Designing a minibinder against ribosomal protein bS6

The target is bS6, a protein of the small ribosomal subunit, here from Bacteroidota. Its binding site spans a face of beta strands, with neighboring loops and a helix at the edges.

Target sequence: MRQYECTFIVDPVLSGDEIKETAQLYVEHLKNNKCEIVNVDEWGIKQLAYPINRRSSGAYFVVEFKTAEVIGNLIEDLELAFRRDDRVLRFLTVKLDKHGVKYNDDKRNGLIGKKKEEKEESAEK

Starting binder, 70 residues long: SEEEMREAKRILESILAEVEGDEALRKYLRNIFEFLVENRYMPAVVERRLKIIMKLEMQFKAEMELEANQ

The target's strands present nonpolar side chains such as Trp43 and Leu92 among the charges of Glu5, Asp41 and Arg90, and an adjoining loop carries Tyr50. The binder meets this surface mainly with its second and third helices. Below, residues belong to the binder unless marked as the target's.

All structures and binding effects here are computed, not measured. Each variant is compared with its parent, the best design so far, and only an improvement is carried forward.

1. What does isoleucine in place of Leu56 do? Predicted binding is much stronger, and this variant becomes the parent. Both side chains reach from helix 3 to target Thr7, Arg90, Phe91 and Leu92, but isoleucine no longer meets target Ile9. Since the two are equal in size, branching nearer the backbone probably fits these strands better.

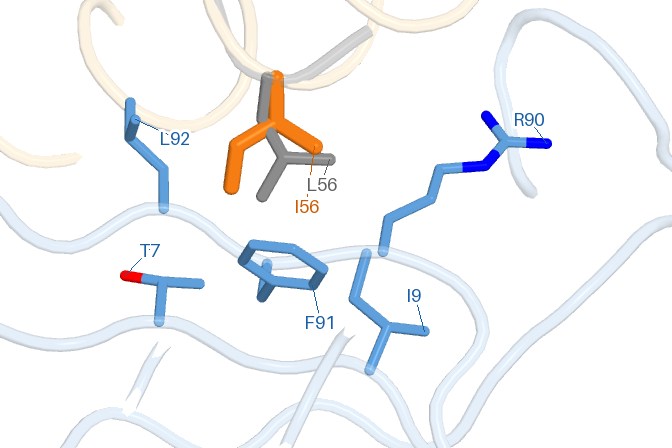
Isoleucine (orange) in place of Leu56 (gray), with target Thr7, Ile9, Arg90, Phe91 and Leu92 in blue. The close-ups each come from a single predicted structure, whose polar contacts are dashed; the text counts only contacts that most of the models share.

2. How does glutamine in place of Tyr28 fare? It is predicted to be harmless but no better, so the parent stays. From helix 2, glutamine still lies against target Gln47, Leu48 and Ala49 and hydrogen-bonds to target Tyr60. A new bond to the backbone of target Gln47 may offset the loss of the ring.

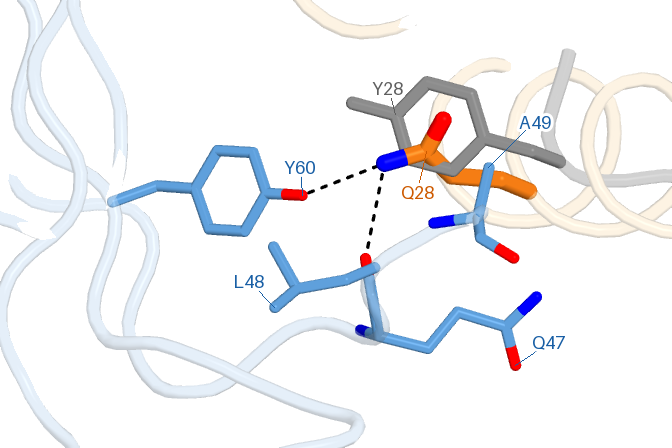
Glutamine in place of Tyr28, beside target Gln47, Leu48, Ala49 and Tyr60.

3. What follows from methionine in place of Asp22 and phenylalanine in place of Gln59? The pair is computed to be strongly unfavorable. Methionine cannot keep the loop aspartate's hydrogen bond to target Tyr50, the phenylalanine on helix 3 finds no lasting partner, and the binder shifts. The lost bond is a plausible cause, though neither change is tested alone.

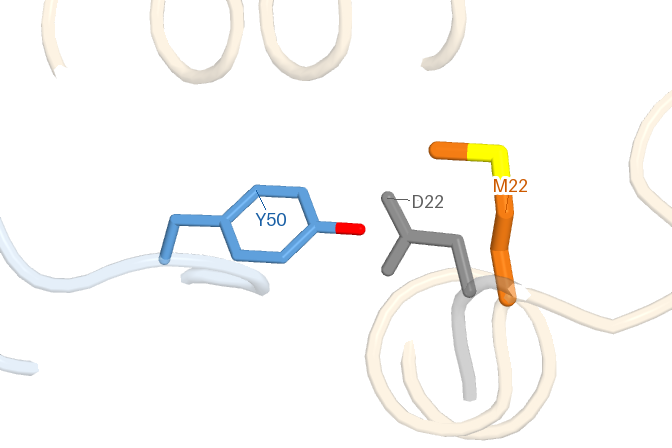
Methionine in place of Asp22, near target Tyr50.

4. Does arginine in place of Phe60 matter? Predicted binding is about the same, and the parent is kept. This helix 3 position still touches target Ile52, but gives up packing against target Tyr50 and Arg90 and brings a like charge near the latter. The ring's contacts therefore seem dispensable.

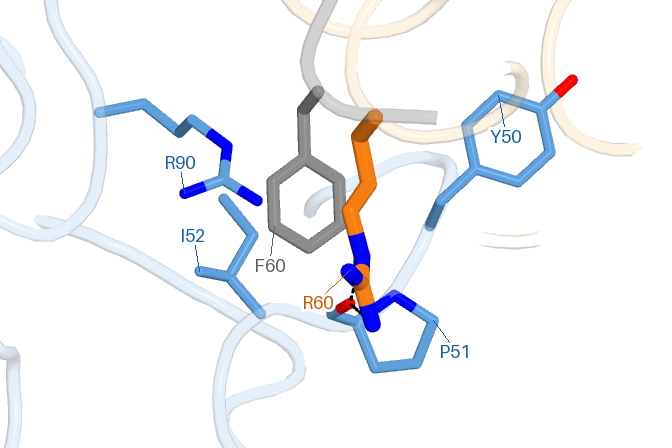
Arginine in place of Phe60, with target Tyr50, Pro51, Ile52 and Arg90.

5. What about tryptophan in place of Tyr41 with phenylalanine in place of Lys61? Predicted binding is much weaker. Loop position 41 trades a hydrogen bond to target Asp41 for packing against target Lys107, while position 61, on helix 3, stays against target Tyr50. Losing either the hydroxyl or the lysine's charge could be responsible.

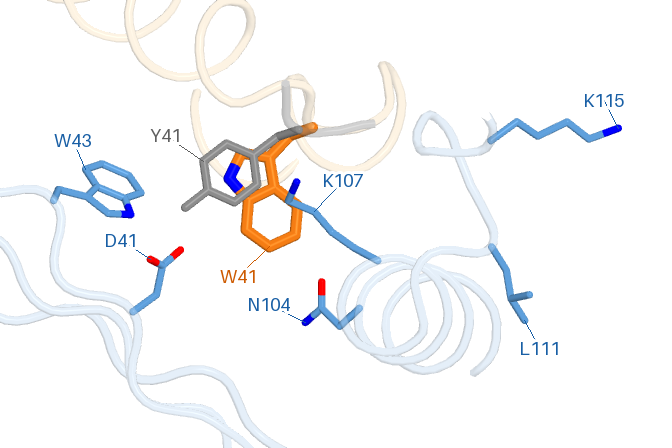
Tryptophan in place of Tyr41, with target Asp41, Trp43, Asn104 and Lys107.

6. How does tryptophan in place of Tyr28 compare with the parent? It is predicted to be harmful. The larger ring covers the same target residues and bonds to the backbone of target Gln47, but loses the hydrogen bond to target Tyr60. Tyrosine and glutamine both make that bond, which suggests it counts for more than ring area.

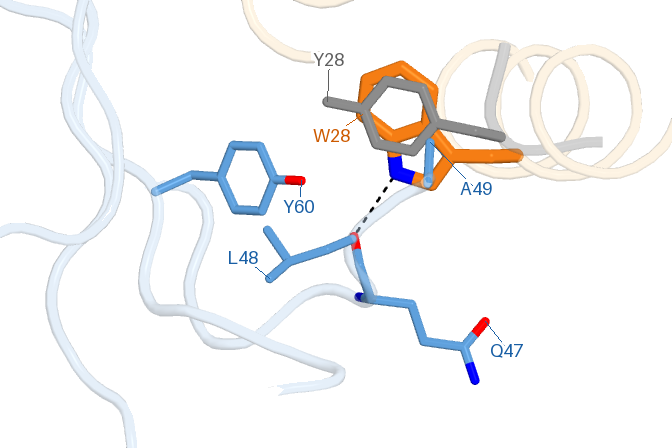
Tryptophan in place of Tyr28, beside target Gln47, Leu48, Ala49 and Tyr60.

7. What happens with asparagine in place of Arg40 and glycine in place of Glu57? Together they are predicted to be very harmful. Loop position 40 has no stable contact either way. Glu57, on helix 3, forms a salt bridge with target Arg90 and hydrogen bonds to the backbone of target Ala49 and Tyr50. With glycine these vanish and the binder moves, which probably explains the result. Glycine may also loosen the helix.

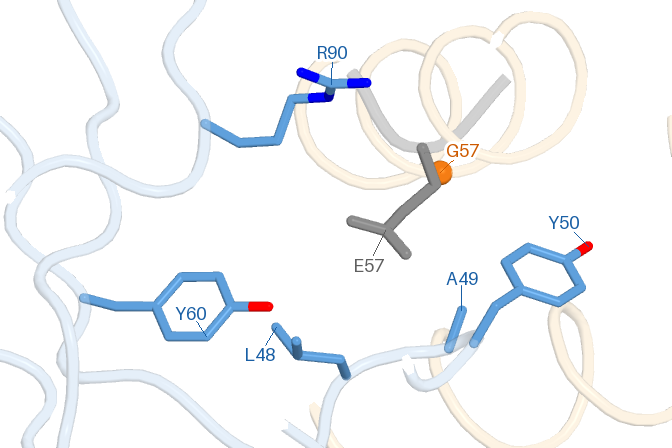
Glycine in place of Glu57, with target Ala49, Tyr50 and Arg90.

8. What is the effect of valine in place of Lys55 and isoleucine in place of Lys61? The combination is computed to be unfavorable. These helix 3 positions still touch target Leu92 and Tyr50, respectively, so the contacts do not explain it. Removing two positive charges, or adding beta-branched residues to a helix, may carry a cost.

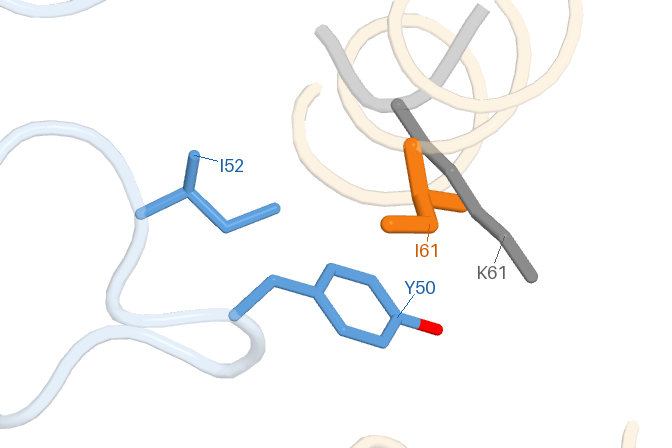
Isoleucine in place of Lys61, near target Tyr50 and Ile52.

9. Where do threonine in place of Ile52 and alanine in place of Phe60 lead? Predicted binding is stronger, and both changes pass into the parent. Threonine, on helix 3, only grazes the strands where isoleucine rests on target Val94, and alanine retains just the contact with target Arg90. Elsewhere, Arg48 gains a hydrogen bond to target Asn104 and Glu57 meets target Leu48. Smaller side chains may let the helix settle better, though the credit cannot be divided.

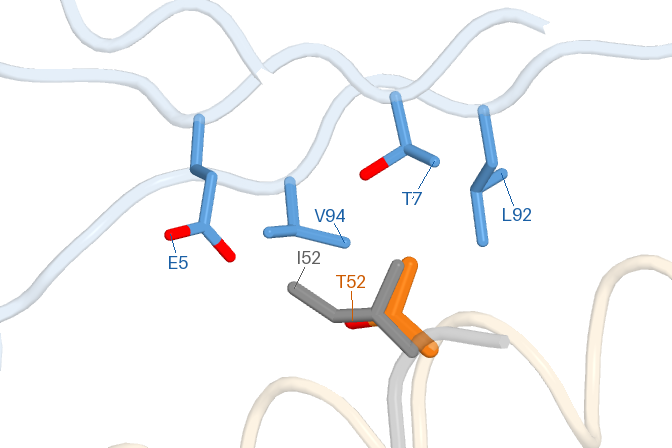
Threonine in place of Ile52, with target Glu5, Thr7, Leu92 and Val94.

10. Do methionine in place of Leu36 and serine in place of Thr52 make a difference? They are computed to be neutral, leaving the parent as it is. Position 36, on helix 2, loses its contact with target Trp43, while serine skims the strands much as threonine does. Either small polar residue appears acceptable at 52.

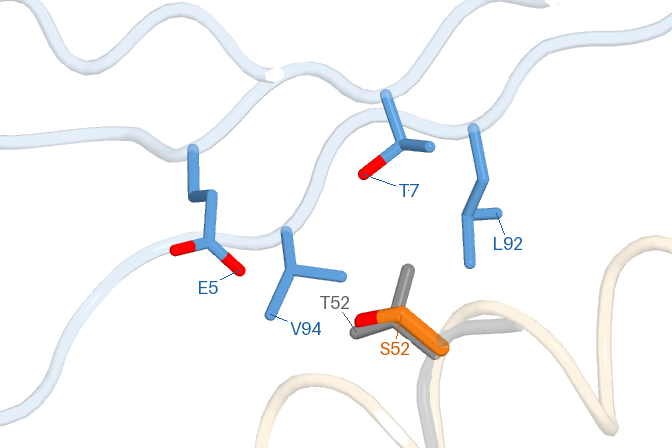
Serine in place of Thr52, with target Glu5, Thr7, Leu92 and Val94.

11. How do serine in place of Asp22 and alanine in place of Arg40 perform? This variant has weaker predicted binding. Serine keeps a hydrogen bond to target Tyr50 but not the packing, alanine merely brushes target Leu111, and Glu57 loses touch with target Leu48. A looser hold on that target loop is one possible reason.

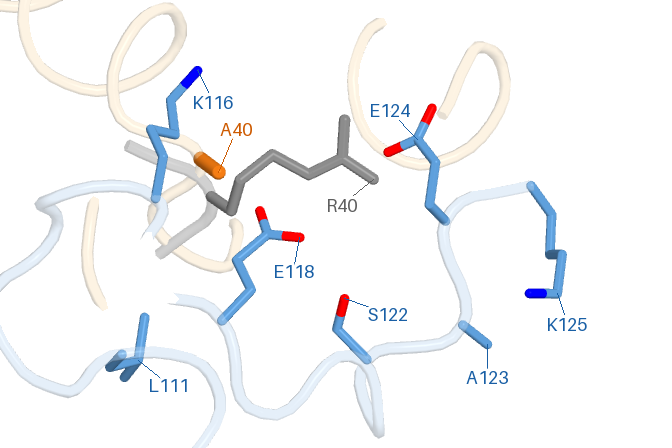
Alanine in place of Arg40, with target Leu111, Lys116, Glu118 and Lys125.

12. What comes of aspartate in place of Asn39 and lysine in place of Glu57? The result is computed to be highly unfavorable, and the binder can no longer be placed reliably on the target. In the parent, Asn39 on helix 2 makes only glancing contacts, whereas Glu57 pairs with target Arg90. A lysine there would likely repel that arginine, and its amine cannot accept backbone hydrogen bonds.

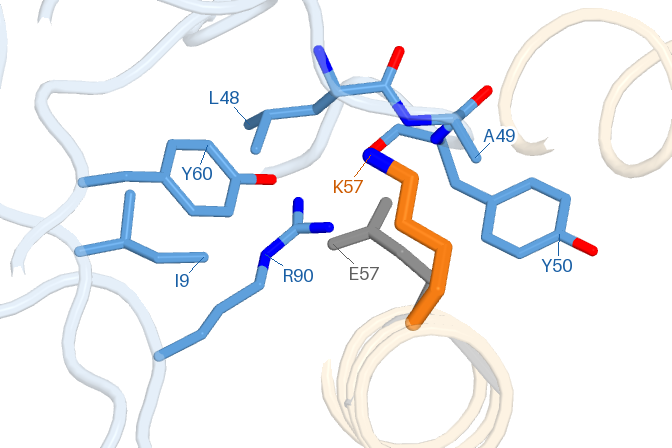
Lysine in place of Glu57, overlaid on the parent's pose, with target Ala49, Tyr50 and Arg90.

13. Does lysine in place of Glu34 alter anything? This charge reversal is predicted to be harmless, with no gain to carry forward. Neither side chain at this helix 2 position holds a contact with the target, which may explain the tolerance, although Arg48 loses its bond to target Asn104.

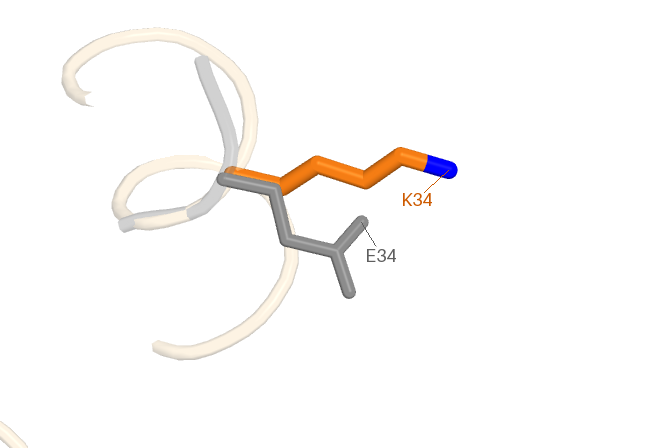
Lysine in place of Glu34, with no target residue near enough to show.

14. What does methionine in place of Leu36 do by itself? Predicted binding is essentially unchanged, so leucine stays. This time methionine does rest against target Trp43. With similar outcomes here and in variant 10, that particular contact seems to contribute little.

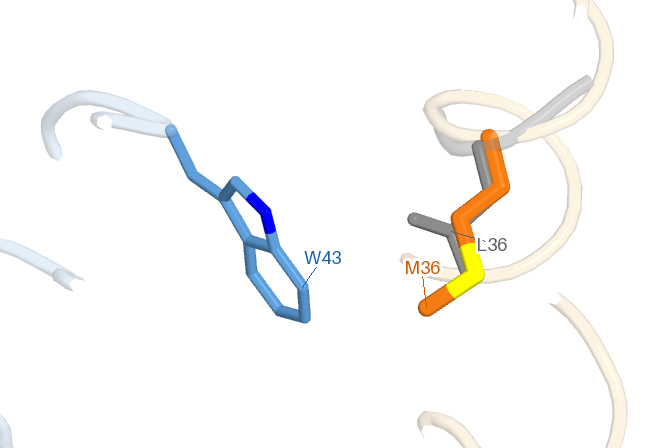
Methionine in place of Leu36, beside target Trp43.

15. How does the design respond to glycine in place of Arg40 and methionine in place of Ile56? The pair is predicted to be harmful. Position 40 remains without a steady partner, while methionine reaches target Ile9, as the original leucine does. This fits a preference for isoleucine's shape, though a more flexible glycine loop could also contribute.

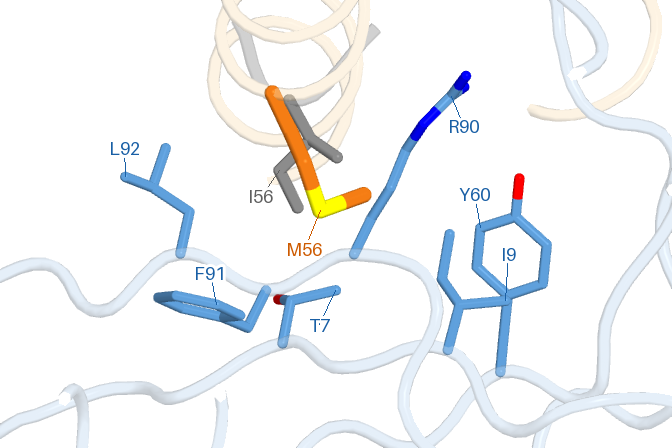
Methionine in place of Ile56, with target Thr7, Ile9, Arg90, Phe91 and Leu92.

16. What results from methionine in place of Glu4 and histidine in place of Arg49? They are predicted to be helpful, and both join the parent. Position 4, on helix 1, has no lasting target contact. On helix 3, histidine stays against target Trp43 but gives up arginine's salt bridges to target Glu5 and Asp41 and its packing against target Val62. These losses do not explain the gain, and either change could account for it.

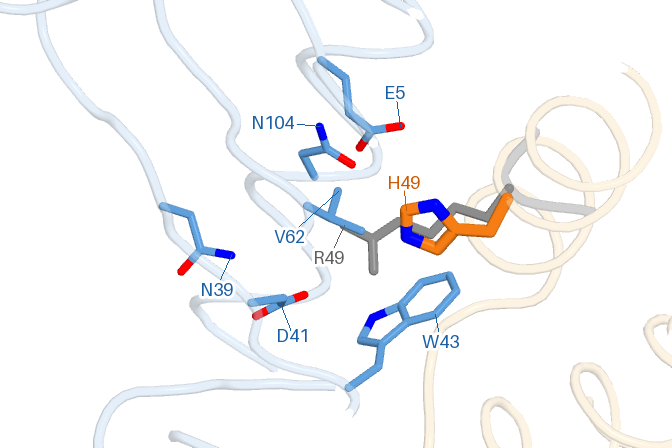
Histidine in place of Arg49, with target Glu5, Asp41, Trp43 and Val62.

17. What does tryptophan in place of Arg40 bring? It is computed to be neutral, and the parent stands. Arginine in this parent leans on target Lys125, whereas tryptophan only grazes target Lys114. Both lysines lie in the target's highly charged tail, which probably offers little firm support.

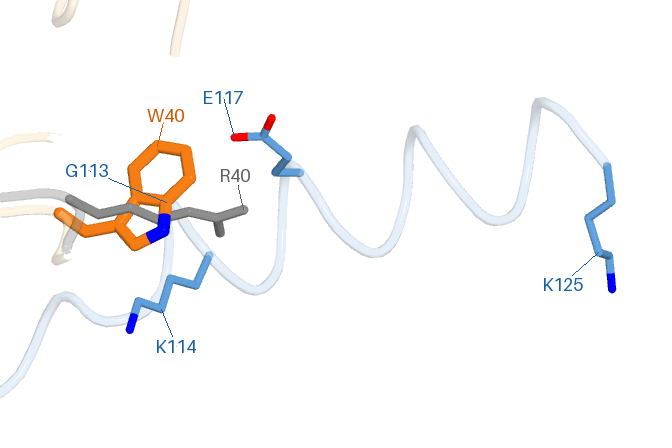
Tryptophan in place of Arg40, with target Gly113, Lys114, Glu117 and Lys125.

The best design overall is variant 16, with much stronger predicted binding than the start and a confidently modelled interface. It carries Met4, His49, Thr52, Ile56 and Ala60.

Final sequence: SEEMMREAKRILESILAEVEGDEALRKYLRNIFEFLVENRYMPAVVERHLKTIMKIEMQAKAEMELEANQ

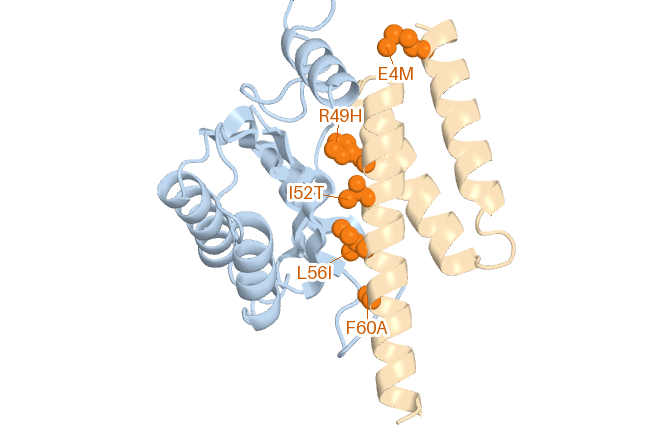
The final complex, with the target pale blue, the binder pale orange and side chains that differ from the start as orange spheres.

Against this target, the predictions favor a well-fitted nonpolar center with specific polar contacts around it. Isoleucine at 56, lying on the strands near target Leu92, is the clearest single preference. Position 57 appears to need an acid that engages target Arg90 and the nearby loop backbone, and position 28 a side chain that hydrogen-bonds to target Tyr60, as tyrosine and glutamine do. Phe35, His49 and Ile53 cover target Trp43, and Arg48 pairs with target Glu5, although none of these is changed alone.

On the evidence of paired changes, the predictions also favor small residues at 52 and 60, Met4 together with His49, and keeping Asp22, Tyr41, Lys55 and Lys61. Positions 34, 36 and 40 tolerate the single changes tried. What they disfavor is removing or reversing the charge at 57, tryptophan at 28, leucine or probably methionine at 56, and nonpolar replacements for the polar residues around target Tyr50.